Designing a minibinder against an Hpt domain-containing protein

The surface covered by the binder is a mostly helical face of an Hpt domain-containing protein from Roseobacteraceae, where nonpolar and aromatic side chains lie among charged ones. The binder is an 87-residue helical miniprotein. Every structure here is computed, and every verdict on binding is inferred from those models without any measurement.

Target sequence: MCRQISRSPLQRLLVAIGGGRDDLDELRSEYLSMAPELVQRLIGAHARGDLETLRITAHELKYNARDFGAEDLADLCEALERRARQGADIDRGELDKIAAAEENARVLLARLDLSDV

Starting binder: EEEEEEERRRRRRRRLLRIRILARHFEEDVEEIKEDGKSAEAIRERVEALEERSHEELQEEFGDEADEEDVEELKKLVERIIEKVLR

Modelled complex:
Amino acid sequence: MCRQISRSPLQRLLVAIGGGRDDLDELRSEYLSMAPELVQRLIGAHARGDLETLRITAHELKYNARDFGAEDLADLCEALERRARQGADIDRGELDKIAAAEENARVLLARLDLSDV
Amino acid sequence: EEEEEEERRRRRRRRLLRIRILARHFEEDVEEIKEDGKSAEAIRERVEALEERSHEELQEEFGDEADEEDVEELKKLVERIIEKVLR
Repeated sequence: MCRQISRSPLQRLLVAIGGGRDDLDELRSEYLSMAPELVQRLIGAHARGDLETLRITAHELKYNARDFGAEDLADLCEALERRARQGADIDRGELDKIAAAEENARVLLARLDLSDV
Repeated sequence: EEEEEEERRRRRRRRLLRIRILARHFEEDVEEIKEDGKSAEAIRERVEALEERSHEELQEEFGDEADEEDVEELKKLVERIIEKVLR
């Protein structure tokens, strides 16, 4: 299996929490449950034209993705956050890319052996 | 009883983990601000806003469960980061 989750952020997260890999595994489980819900919140906020909710949600997903080494997803969320902050037009295609990146990261992260971190 | 106390310890540990993560996110934001090369006054204003945001996030996530010790821990971590990054 090809490694597509960056390990550096996971190592930094482990240090930051001052805990063991059991704690990291618990945080991973929470991320895997929460990330798809955040994507749905982005989609709903976009459909309503709610730029504030869109910005806040993109910010949250960005940092959670960075914590777990999902750098492509984090980059997409950062771009979305920036556009929402500026009041720029946001097309649905940008959200579709985020949804696809989240699904890809979710599958890879769920399979990652945390003992290697 | 011991089971209830152990669950209380687990919830407290969970809150501490999340507080440390919030402080990490704050540090990343501060490093980005520092790289922007703006005036010292502009940097201070943005850092203060970020600090307020970190405390707001703690309250949004935990509400009544976040006690004074939790708030003080976040404050301590944030102040240490400010001293480290901004001198």

Each design adds swaps to the template, meaning the best binder so far, and is compared with it. Swaps always refer to binder residues.

1. With R20K, D36E and E60R, the design is a much better predicted binder. On binder helix 1, K20 keeps the arginine's hydrogen bond to the backbone of target I17 but gives up its packing on A16 and I17. Position 36 makes no steady contact either way. On helix 2, the glutamate at 60 had no steady partner, whereas the arginine forms a salt bridge with the target's own E60 and rests against target R41 despite their like charge. Binder R18 and D29 also gain hydrogen bonds to target N64 and H59, respectively. The salt bridge is a plausible contributor, but the swaps arrive together, and all three enter the template.

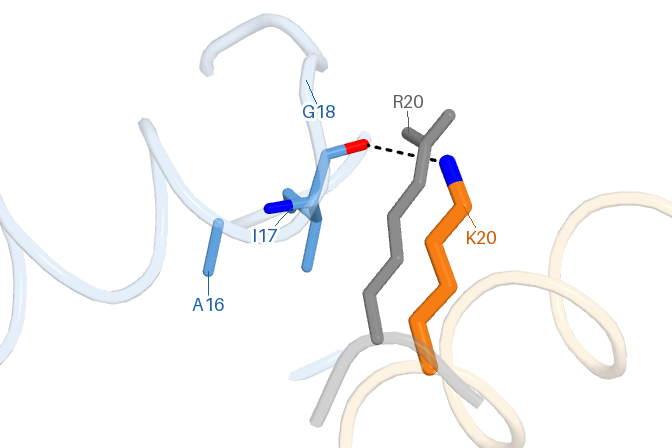
R20K near target A16, I17 and G18, with the old side chain in gray, the new one in orange and target residues in blue. These views use one predicted model apiece and draw its polar contacts as dashes; only those that persist from model to model count as bonds in the text.

2. Combining R13E, R14K and I21P is expected to hurt badly. On helix 1, position 13 loses its salt bridge to target D23, and position 14 trades target E30 for E26. Binder I21 lay against target L13, I17 and L27, while proline reaches only L13. Proline also tends to disrupt helices, though its share of the loss cannot be separated.

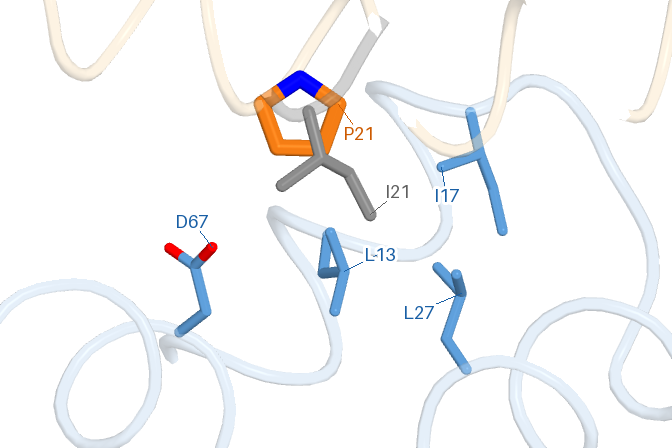
I21P with target L13, I17, L27 and D67.

3. E32F alone gives a far poorer predicted binder. The helix 1 glutamate only grazes target Y63, and with phenylalanine the complex has no reliable modelled arrangement. So faint a contact does not explain the result.

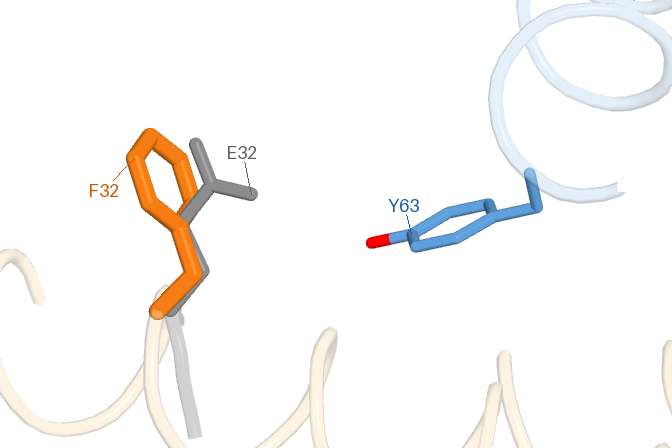
E32F beside target Y63.

4. The pair R13K and E28H is expected to hurt a great deal. Lysine preserves the salt bridge to target D23, and histidine, further along helix 1, lies against target Y63 as the glutamate did. Binder I21 loses touch with target I17, but the swapped residues' own contacts offer no explanation.

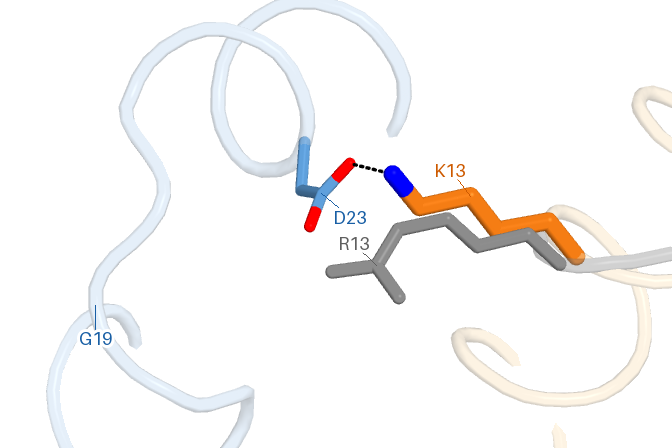
R13K near target G19 and D23.

5. R24A makes a poorer predicted binder. In the template this helix 1 arginine merely brushes target A16, and alanine has no steady contact. The long side chain may contribute something that its contacts do not reveal.

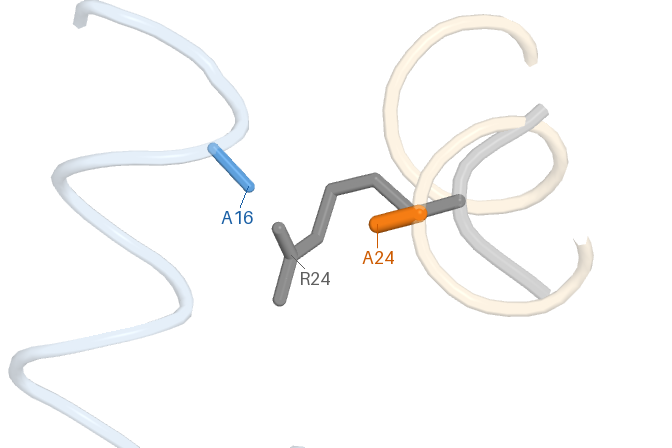
R24A beside target A16.

6. R60L is expected to hurt severely. Leucine gives up the salt bridge to target E60 and the contact with target R41, finding no replacement, and binder R18 loses its bond to target N64. This charged patch seems to suit a long, positive side chain.

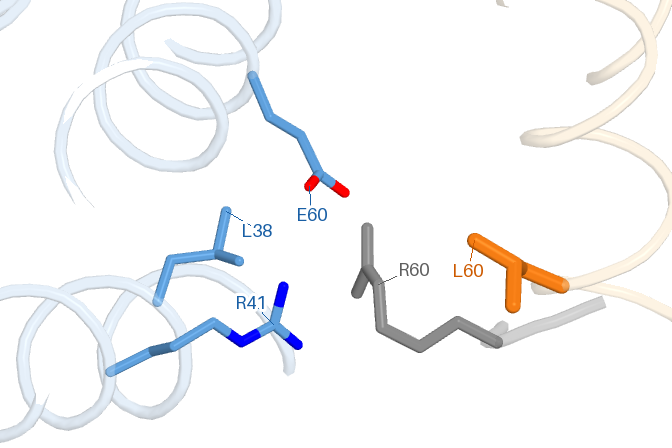
R60L with target L38, R41 and E60.

7. Together, H25F and E57Q yield a much poorer predicted binder. Binder H25, on helix 1, sits against target Y63 and D67 and hydrogen-bonds to D67. Phenylalanine keeps only Y63, and its ring cannot make that bond. On helix 2, Q57 loses the glutamate's contact with target E60, so removing a like-charge pair brings no net benefit here. Either swap could be responsible.

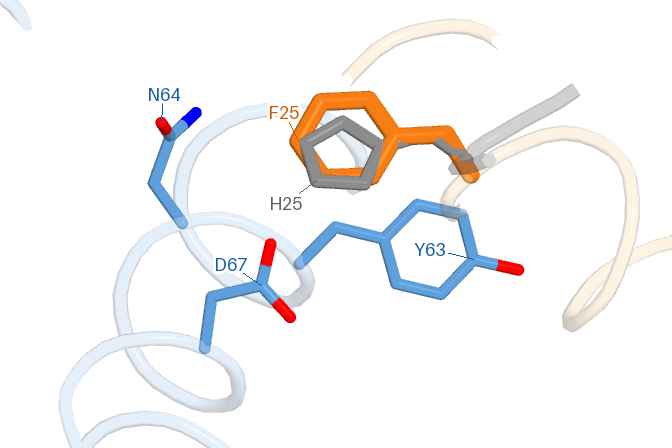
H25F with target Y63, N64 and D67.

8. A design carrying R13S, R18H and E28I is a far poorer predicted binder. Serine drops the salt bridge to target D23. H18 exchanges the arginine's hydrogen bond to target N64 for one to E30 and leans on L27, while I28 still meets target Y63. Losing two positive charges beside an acidic surface may matter, but no swap is isolated.

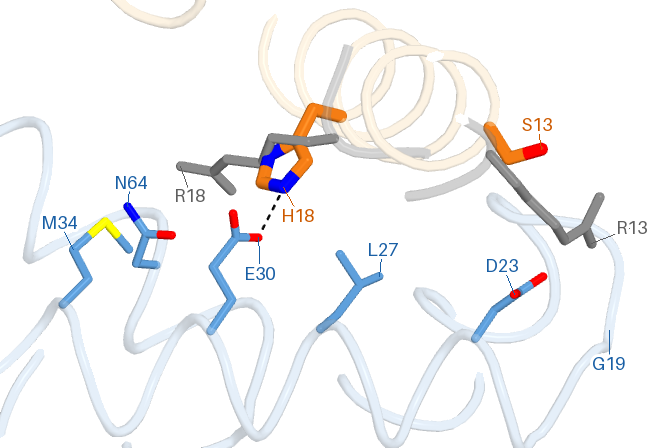
R18H and R13S with target D23, L27, E30 and N64.

9. H25Q with E57D is expected to hurt greatly. The template's contacts from H25 to target Y63 and D67, and from E57 to target E60, cannot be compared, because the new design has no dependable modelled placement. Glutamine can hydrogen-bond and aspartate keeps the charge, so shape and reach may count at one or both positions.

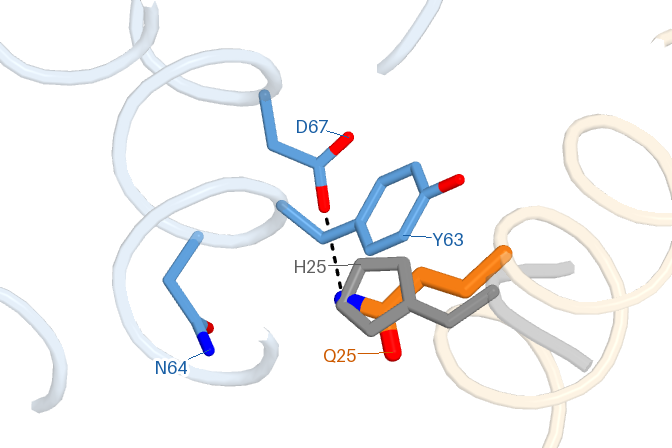
H25Q with target Y63, N64 and D67.

10. R60Q produces a much poorer predicted binder. Like leucine and the original glutamate, glutamine makes no steady target contact. Polarity alone appears insufficient, which supports the inference that arginine's charge and reach toward target E60 matter.

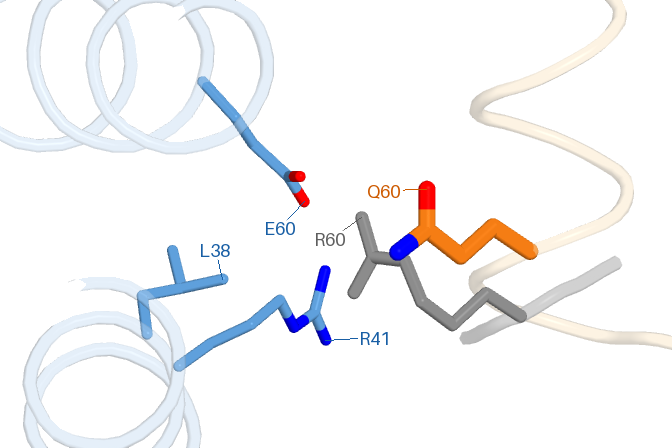
R60Q with target L38, R41 and E60.

11. The swaps R10A, L17K and R24G are jointly expected to hurt. Positions 10 and 24 on helix 1 lose faint contacts with target E26 and A16, respectively. K17 keeps the leucine's packing on target I17 and D23 and adds a salt bridge to D23, but binder R13 loses its own. The bridge thus only changes hands. Since shortening R24 was already unfavorable, lysine need not be the cause.

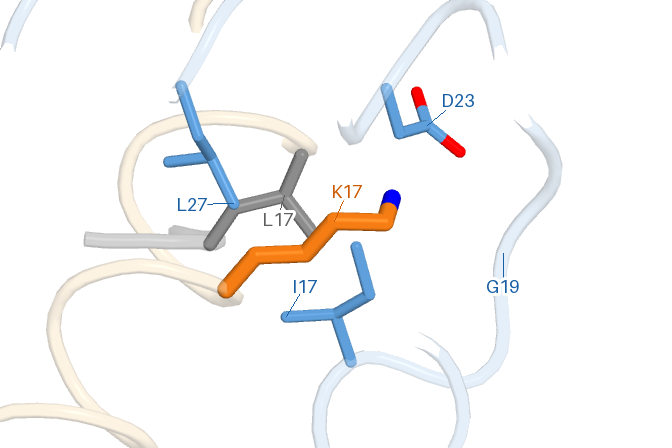
L17K with target I17, G19, D23 and L27.

12. With D29E, the design is a far poorer predicted binder. The helix 1 aspartate hydrogen-bonds to both target H59 and Y63. Glutamate keeps the H59 bond and still touches Y63 but no longer bonds to it, and helix 2 loses contact with target I56. One extra methylene probably spoils a close geometric fit.

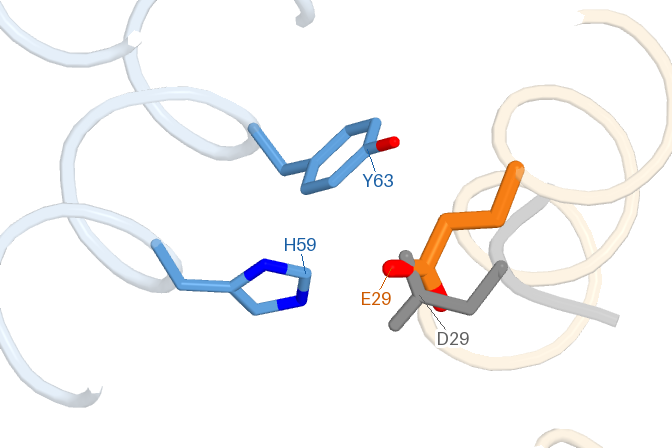
D29E with target H59 and Y63.

13. E61R is expected to help. The helix 2 glutamate scarcely reaches target M34, whereas arginine lies against it and forms a salt bridge with target E60. Binder R18 also takes over from R14 in pairing with target E30. Arginine's aliphatic stem and positive tip seem well matched to a methionine among acids, and the swap joins the template.

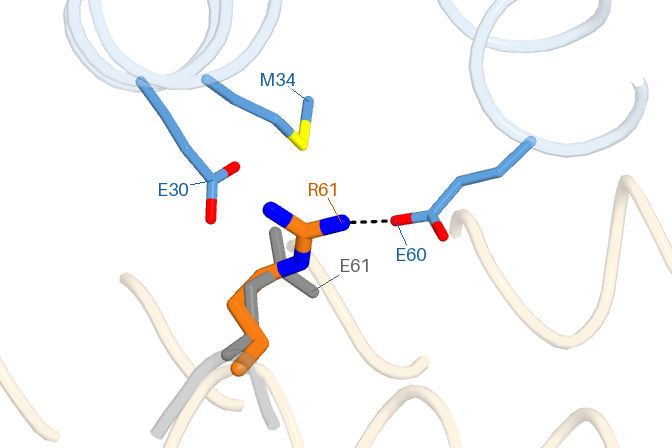
E61R with target E30, M34 and E60.

14. R13K by itself leaves predicted binding about the same. Either positive side chain bridges to target D23, and the template keeps arginine. This points to E28H as the likelier cause of the loss in design 4, although the template has since changed.

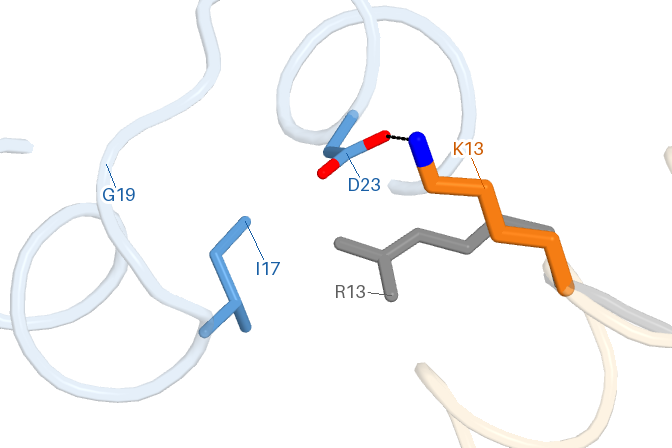
R13K with target I17, G19 and D23.

15. Adding L17H and R53E gives a better predicted binder. H17 stays against target I17 and D23 but loses the leucine's contact with L27. On helix 2, R53 touched target I56 while facing the like charge of R55, and E53 instead forms a salt bridge with R55. Binder R14 regains its bridge to target E30, and D29 adds contacts with target H59 and Y63. Turning repulsion into attraction is an appealing explanation, but neither swap is tested alone. Both are carried forward.

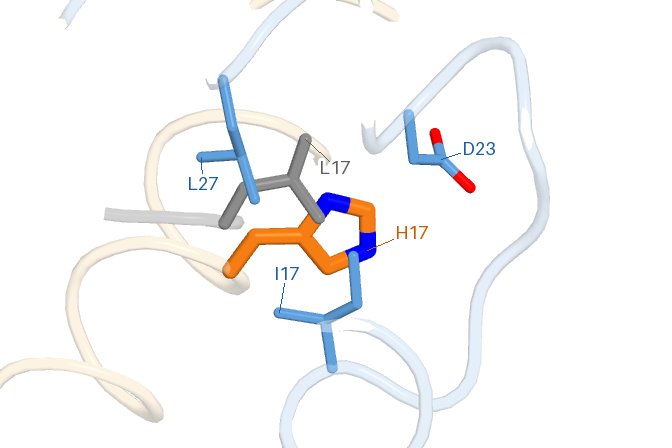
L17H with target I17, D23 and L27.

16. V47A with L50Y is expected to make little difference. Neither original helix 2 residue contacts the target steadily, and nor does A47. Y50 settles against target H59, but the added contact brings no net predicted gain, so the template stands.

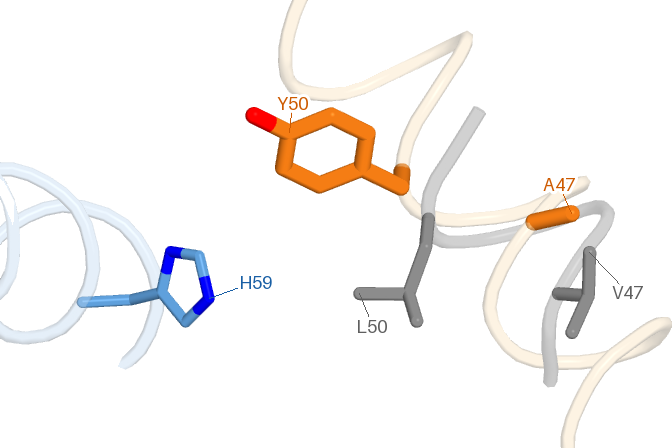
L50Y and V47A near target H59.

Design 15 is the best overall, carrying L17H, R20K, D36E, R53E, E60R and E61R. It is a far better predicted binder than the start, and its interface is modelled with confidence.

Final binder: EEEEEEERRRRRRRRLHRIKILARHFEEDVEEIKEEGKSAEAIRERVEALEEESHEELQRRFGDEADEEDVEELKKLVERIIEKVLR

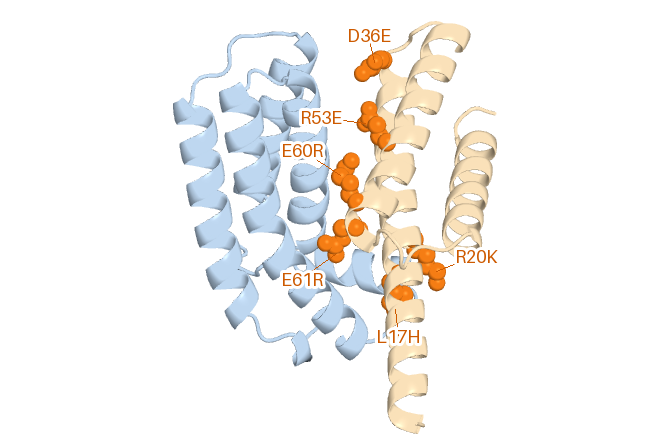
The final complex, with the target in pale blue, the binder in pale orange and side chains that differ from the start as orange spheres.

On helix 1, the predictions favor arginine or lysine at 13 for target D23, and retain R14 and R18 beside target E30. Binder I21 covers the nonpolar patch of target L13, I17 and L27, with H17 and K20 alongside. Around target H59, Y63 and D67, the favored set is H25, E28 and the short, hydrogen-bonding D29. The support for I21, H25 and E28 comes from combined swaps and is less certain.

On helix 2, the predictions favor arginines at 60 and 61. In the final model, R60 pairs with target E60, while R61 lies on target M34 and now pairs with E30. An acid at 53 complements target R55, though its separate benefit is untested.

The models argue against neutral or acidic replacements for binder R60, lengthening D29, trimming R24 and placing phenylalanine at 32. Proline within helix 1 is also best avoided on general grounds. Overall, the predictions favor charges that match the target's and side chains of the right reach, more than simply adding contacts.